Student: The target is peptide deformylase from Thermotogae: MVGMKVIHIGNPILRNVSESVEVFDDDLRAFVKELSKTMYVEDGVGLAAPQVAVSRRIFVYDPGDGLRVVINPEILSKSDEIVKMEEGCLSIPGIYADIDRPSAVRIHYQDEYGQHHEEDLTEYPARIVQHESDHLEGVLFVDYLSASKRAMLKPKLNQIIKESTR

The starting minibinder is: SREEKIAVAARREFKRRRINWQLKVLKDDFSDLKNLTKQFANLKDKGSPEGKRILKKIKETPEDIPETISDLPATQAELAEILAEEAAEQ

Structure prediction before any mutation:
């Protein structure tokens, strides 16, 4: 089983603000299937379309109980409570760091058929959708790191960036 | 050893998620093919634009099935491994 190529930090596409999806057709659903396949092949818990060089407001994730498809997401509210949780990213291989984020969110989105959904998420699902929504804004989790942590990771980050520009 | 057990459990969970997704895709493809075949059979003018649209979808639906079927022996082996590991932990 072979997925699409996941692009890495250093590829400027990861910094694009992604465009809304307006047409919910068979081509969209075929892309969502390929995005999902790519996530599973890479052993990811989430994957956003920008990570496969497609600047559309689409991501998929599986927190352990099945695939979830999120299109045109909007985070309507975030909890005051902040929790620390380790994050990694398929576009920044081999790098993990604790990131502070709201513990809960209320999110509005569409599925691959264009149906609208609104739900409260907590715990791991809340963490994932915030991470993946950041990709749609061109934000990577390493952008939240302190200057000291960033300096510690810089040699490895620079190596990944060098390899991605080849 | 605790760290090793956590890593084994995590890898097993990723395999389970992937296997469940593969089986869901196969089930959905067969269900779609069955429904499209029924719709086409019930259509009075099979040469109409609707008939041509249904035929196109029937052709497209099976494209995933051969790849998924060729993966089934490996999927069965992975599932058997997962079940054996879980039994040994009891």
């Amino acid at each position: 089983m072979v997925g699409m190529k996941v692009i890495h930090i250093g590829n400027p596409i990861l910094r694009n603000v992604s465009e809304s999806v307006e047409v919910f057709d068979d081509d969209l659903r075929a892309f969502v299937k390929e995005l999902s396949k790519t996530m599973y092949v890479e052993d990811g818990v989430g994957l956003a379309a920008p990570q496969v060089a497609v600047s559309r407001r689409i991501f998929v994730y599986d927190p352990g109980d099945g695939l979830r498809v999120v299109i045109n997401p909007e985070i309507l509210s975030k909890s005051d409570e902040i929790v620390k949780m380790e994050e990694g990213c398929l576009s920044i291989p081999g790098i993990y760091a604790d990131i502070d984020r709201p513990s809960a969110v209320r999110i509005h989105y569409q599925d691959e058929y264009g149906q609208h959904h609104e739900e409260d998420l907590t715990e791991y699902p809340a963490r994932i959708v915030q991470h993946e929504s950041d990709h749609l804004e061109g934000v990577l989790f390493v952008d939240y790191l302190s200057a000291s942590k960033r300096a510690m990771l810089k040699p490895k980050l620079n190596q990944i960036i060098k390899e991605s520009t080849r | 050893s605790r760290e090793e057990k956590i890593a084994v459990a995590a890898r097993r969970e990723f395999k389970r998620r992937r296997i469940n997704w593969q089986l869901k895709v196969l089930k959905d493809d067969f269900s779609d093919l069955k429904n499209l075949t029924k719709q086409f059979a019930n259509l009075k003018d099979k040469g109409s634009p609707e008939g041509k649209r249904i035929l196109k979808k029937i052709k497209e639906t099976p494209e995933d099935i051969p790849e998924t079927i060729s993966d089934l022996p490996a999927t069965q082996a992975e599932l058997a491994e997962i079940l054996a590991e879980e039994a040994a932990e009891q």

All structures and binding effects here are computed, not measured, and may be mistaken.

The first step is Phe14Tyr. The binder's Phe14 rests against target Asp43 and Val45. Should the variant be expected to bind worse than the start?

Tutor: Yes, far worse, and it has no reliable predicted pose. Tyrosine adds only a hydroxyl, so perhaps this target loop cannot accommodate a longer ring with a polar tip. The start remains the running best.

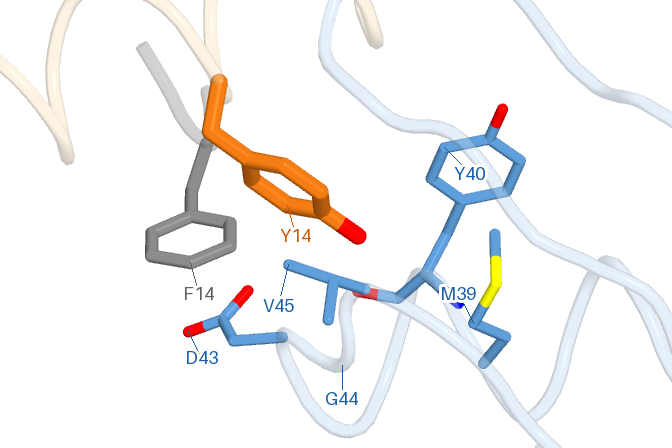
Phe14Tyr is overlaid on the earlier pose, with the old side chain gray, the new one orange, and target residues including Asp43 and Val45 blue. Only one of the repeated predictions is pictured each time, with dashes for its possible hydrogen bonds; only those that persist from model to model count as bonds in the text.

Student: Consider Lys57Asn, where the binder's lysine forms a salt bridge with target Asp26. Does it raise, lower or preserve predicted binding?

Tutor: It lowers it. The variant's placement is uncertain, but asparagine is short and neutral, so losing the charge pair is a likely cause.

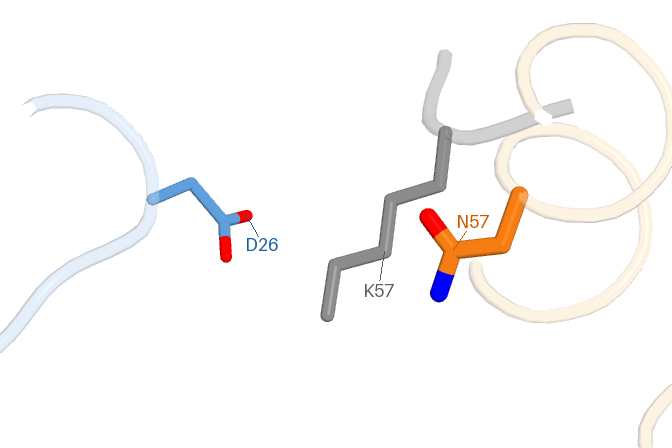
Lys57Asn is shown with target Asp26.

Student: How does Phe14Lys + Asp64Gln alter the interaction? Binder Phe14 touches target Asp43 and Val45, and binder Asp64 pairs with target Lys33.

Tutor: The predicted interaction is greatly diminished, with no dependable pose. Losing the ring or the negative charge could each matter, and this step cannot separate them.

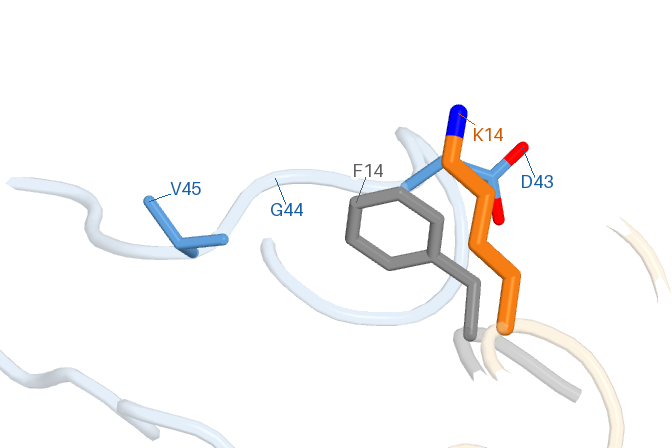
Phe14Lys is shown with target Asp43, Gly44 and Val45.

Student: Phe14Lys + Ala77Glu replaces the same ring, plus a binder alanine with no lasting target contact. Does it strengthen modelled binding?

Tutor: No, binding is predicted to weaken, and the pose is unresolved. Lysine might seem a natural partner for target Asp43, but neither variant carrying it suggests that charge makes up for the ring.

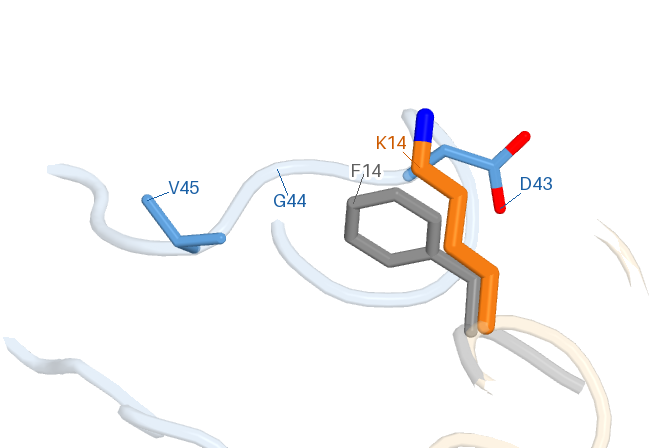
Phe14Lys appears beside target Asp43, Gly44 and Val45.

Student: Binder Asp29 makes a salt bridge with target Lys33. How does Asp29Glu stack up against the running best?

Tutor: Behind it in the predictions. The charge is unchanged, so the extra methylene may misplace the carboxylate, though there is no trustworthy pose to confirm that.

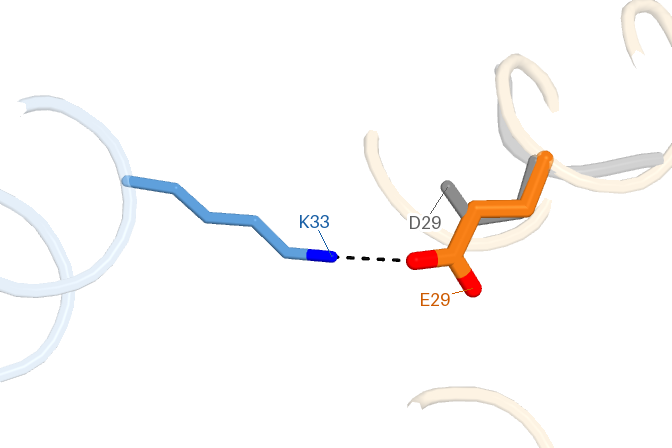
Asp29Glu is shown with target Lys33.

Student: Phe14Asn + Asp64Arg changes the ring beside target Asp43 and Val45 and an acid paired with target Lys33. Should we expect worse binding?

Tutor: Yes, it is predicted to bind worse. Its contacts are uncertain, but arginine could repel target Lys33, and asparagine offers less packing surface than phenylalanine.

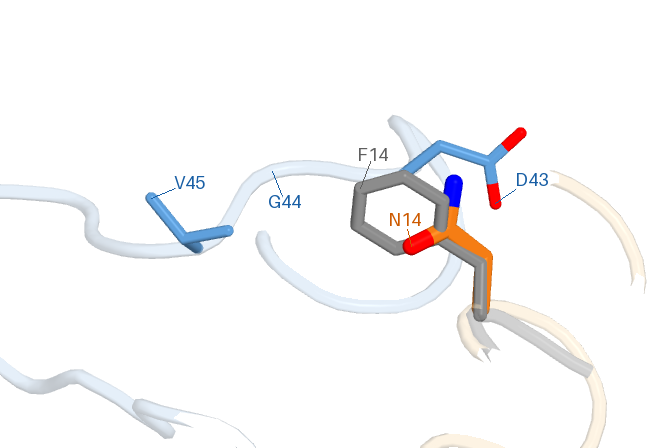
Phe14Asn is shown with target Asp43, Gly44 and Val45.

Student: Consider Arg18Pro, in the binder's first helix, where arginine lies against target Met1 and Tyr40. Does predicted binding rise, fall or hold?

Tutor: It falls, and no clear pose emerges. Proline lacks both arginine's reach and the backbone hydrogen bond donor a helix needs, so it may distort this stretch.

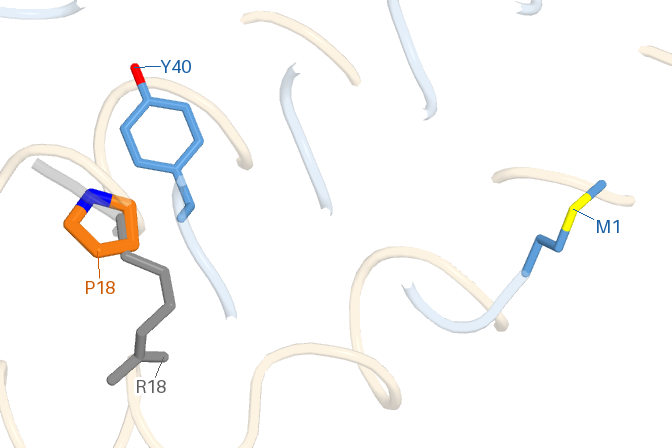
Arg18Pro is shown with target Met1 and Tyr40.

Student: How does Glu13Asp + Phe14Ser + Arg18Leu alter the interaction? The glutamate grazes target Gly64, the phenylalanine meets target Asp43 and Val45, and the arginine meets target Met1 and Tyr40.

Tutor: The predicted interaction is about the same, so the start stays the running best. Binder Asp13 makes no stable contact, Ser14 hydrogen bonds to target Asp43, and Leu18 keeps the arginine's partners. Binder Arg17 leaves target Asp62 and Gly64 for a salt bridge with Asp43 and a hydrogen bond to the Gly44 backbone, while binder Asp71 reaches target Met1. Together, these contacts may offset the missing ring.

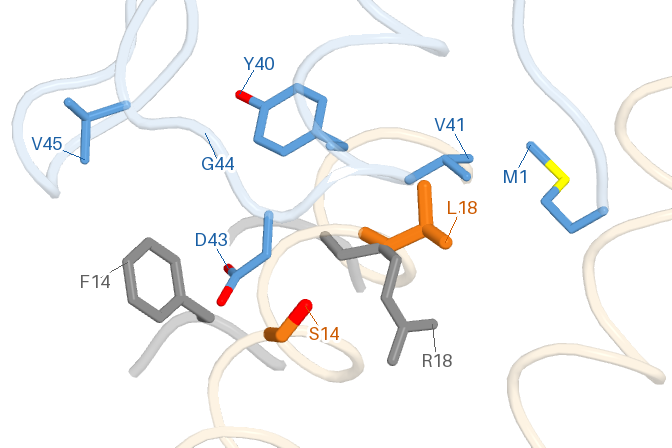
Phe14Ser and Arg18Leu are shown with target residues including Met1, Tyr40 and Asp43.

Student: Leu23Ile + Ile69Ser + Glu89Leu changes binder residues that have no consistent contact with the target. Does it strengthen modelled binding?

Tutor: Yes, predicted binding strengthens, and this becomes the running best. The new residues do not engage the target either, but binder Arg16, Arg17 and Arg18 gain hydrogen bonds to the backbone of target Gly64, Pro63 and Tyr40, respectively. The first helix may sit differently, though no single mutation can be credited.

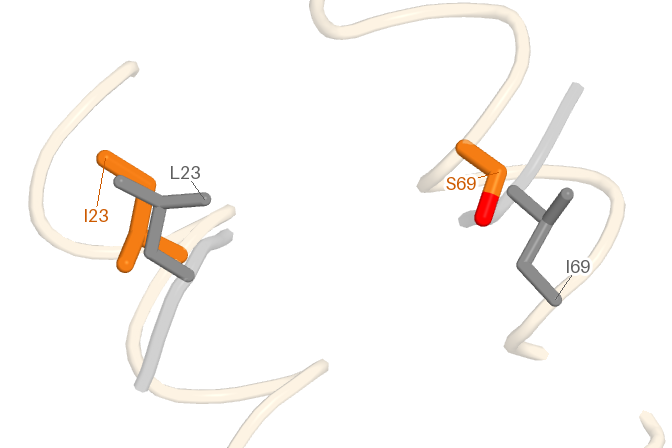
Leu23Ile and Ile69Ser are shown, with no target residue near enough to draw.

Student: How does adding Ala10Ile + Lys15Arg stack up against that running best? Binder Ala10 has no regular partner, and Lys15 only brushes target Asp43.

Tutor: Ahead of it in predicted binding, so both mutations carry forward. Binder Ile10 still has no partner, while Arg15 forms a salt bridge with target Asp43. Binder Arg17 loses its hydrogen bonds to the backbone of target Asp62 and Pro63, and binder Trp21 loses contact with target Met1. Arginine's broad guanidinium group suits a carboxylate and plausibly outweighs those losses, although the isoleucine could contribute.

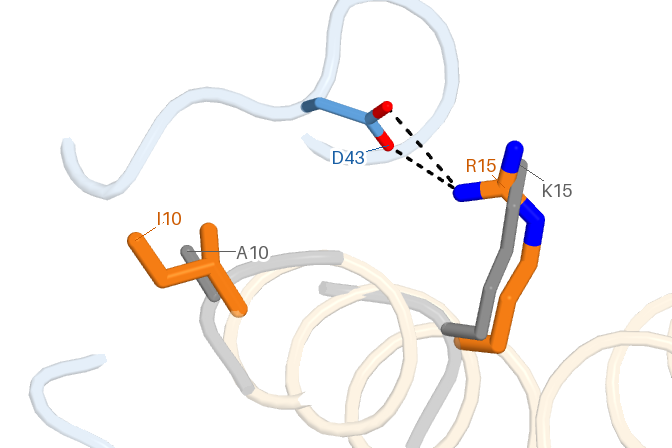
Lys15Arg and Ala10Ile are shown with target Asp43.

Student: Pro66Ala changes a residue in the binder's second helix with no sustained target contact. Should we expect it to bind worse than the running best?

Tutor: No, it is predicted to bind far better and becomes the running best. The alanine gains no contact itself, but binder Arg53 now forms a salt bridge with target Asp26, and both Arg53 and Lys57 press against that aspartate. Removing proline may make the helix more regular and bring these side chains into position.

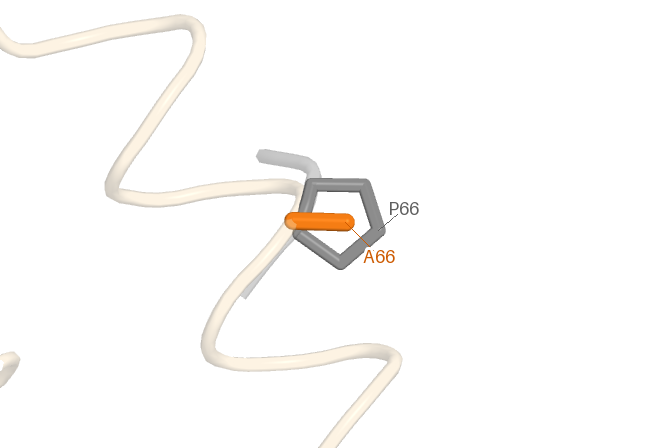
Pro66Ala is shown, with no target residue close enough to draw.

Student: Consider Phe14Tyr + Arg18Leu + Trp21Phe. In the running best, binder Phe14 covers target Asp43, Gly44 and Val45. Binder Arg18 touches target Met1 and Tyr40, hydrogen bonds to the backbone of Tyr40 and Val41, and pairs with Asp43. Binder Trp21 spans target Met1, Ser36, Lys37, Tyr40 and Leu67. Is predicted binding raised, lowered or preserved?

Tutor: Lowered sharply. The tyrosine keeps only target Asp43, the leucine keeps only target Tyr40, and the new phenylalanine misses target Met1. Binder Arg17 also loses target Gly64. Arg18Leu is tolerated in the earlier combination, but here it removes polar contacts that leucine cannot make. Phe14Tyr is harmful alone in the starting design, so the cost may be shared.

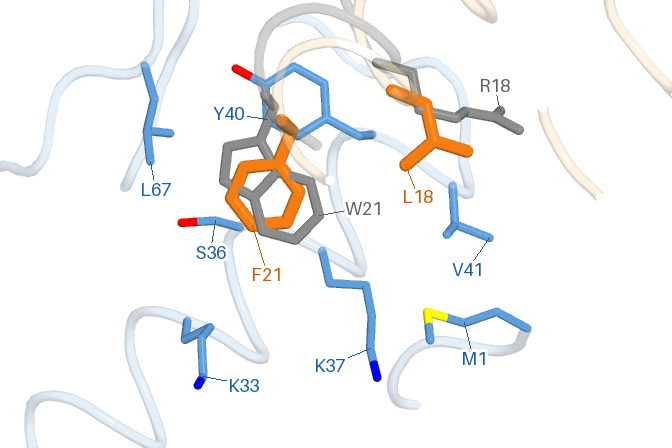
Trp21Phe and Arg18Leu are shown with target residues including Met1, Lys37, Tyr40 and Leu67.

Student: Binder Arg17 lies along target Tyr40, Asp62 and Gly64. How does Arg17Ala alter the interaction?

Tutor: The computed interaction is greatly diminished. Alanine only skims target Tyr40 and Asp62, which suggests that this position needs a long side chain to fill the space between them.

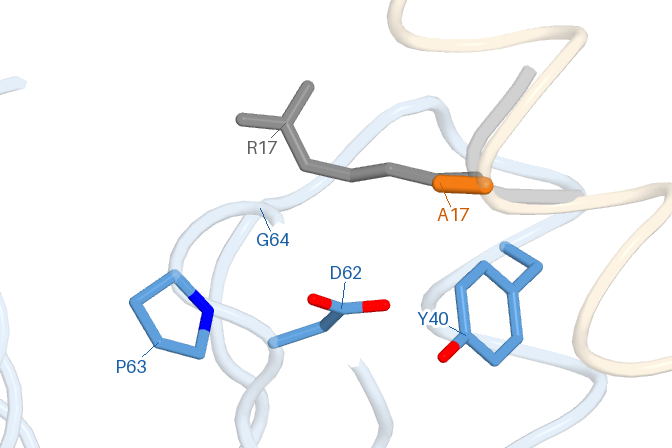
Arg17Ala is shown with target Tyr40, Asp62, Pro63 and Gly64.

Student: Does Arg17His + Arg18Ile + Arg53Lys strengthen modelled binding? Binder Arg17 and Arg18 contact target Tyr40 and the nearby loops, and binder Arg53 pairs with target Asp26.

Tutor: No, predicted binding gets much weaker, leaving no convincing pose. Lysine keeps the charge, but histidine and isoleucine lack arginine's length, a plausible cause that this combination cannot isolate.

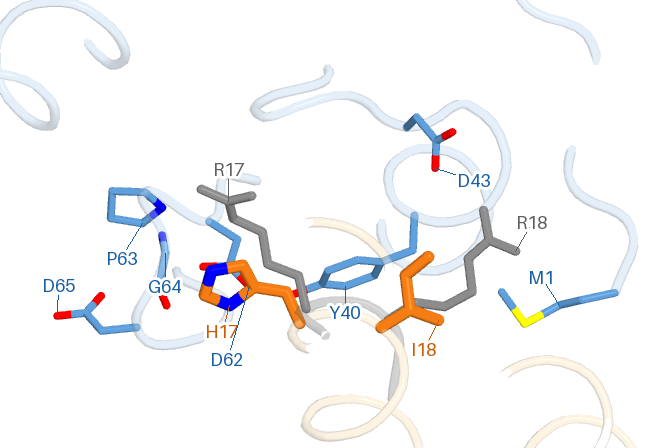
Arg18Ile and Arg17His are overlaid on the earlier pose, with target residues including Met1, Tyr40, Asp43 and Asp62.

Student: How does Trp21Leu + Asp29Leu + Asp71Met stack up against the running best? The tryptophan covers the patch around target Tyr40, binder Asp29 pairs with target Lys33, and binder Asp71 touches target Met1.

Tutor: Far behind it in predicted binding, with its placement unresolved. Leucine probably cannot replace either tryptophan's broad face or aspartate's charge. The methionine's part is unclear.

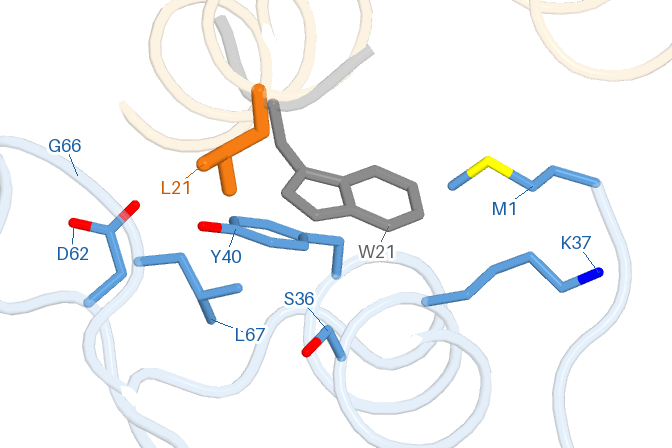
Trp21Leu is overlaid on the earlier pose, with target residues including Ser36, Lys37, Tyr40 and Leu67.

Student: Phe14Val + Asp29Thr + Arg53Met replaces the ring on the target's Asp43 loop and partners of target Lys33 and Asp26. Should we expect worse binding?

Tutor: Yes, far worse by prediction. No pose is firm enough to read, but a smaller packing surface and the loss of both charges could all contribute.

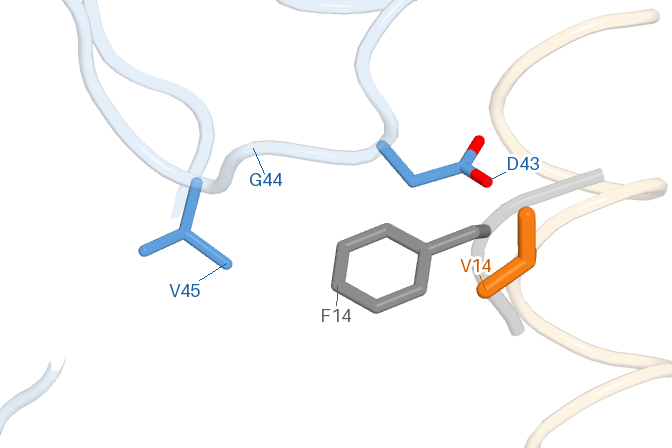
Phe14Val is shown with target Asp43, Gly44 and Val45.

Student: Which design is best overall?

Tutor: The one carrying Ala10Ile + Lys15Arg + Leu23Ile + Pro66Ala + Ile69Ser + Glu89Leu. It is predicted to bind far better than the start, with a confidently modelled interface: SREEKIAVAIRREFRRRRINWQIKVLKDDFSDLKNLTKQFANLKDKGSPEGKRILKKIKETPEDIAETSSDLPATQAELAEILAEEAALQ

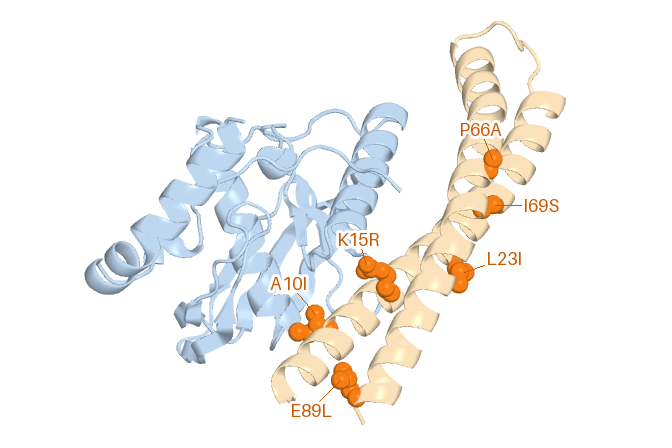
The final complex is shown with the target pale blue, the binder pale orange, and side chains that differ from the start as orange spheres.

Student: What does this target want from a binder?

Tutor: On the binder's first helix, the predictions favor phenylalanine at 14 against the target's Asp43 loop, tryptophan at 21 and long arginines at 17 and 18 around target Tyr40, and arginine at 15 for target Asp43. They also favor complementary charges: binder Asp29 and Asp64 for target Lys33, binder Glu67 for target Lys37, and binder Arg53 and Lys57 for target Asp26. Support for binder positions 15, 21, 53 and 64 comes from contacts and combined mutations, and for 67 from contacts alone.

The predictions disfavor tyrosine at binder position 14, although serine is tolerated there in one combination. They also disfavor cutting back Arg17, lengthening Asp29 or neutralizing Lys57. Finally, they favor keeping proline out of helical positions 18 and 66, even though 66 makes no direct contact.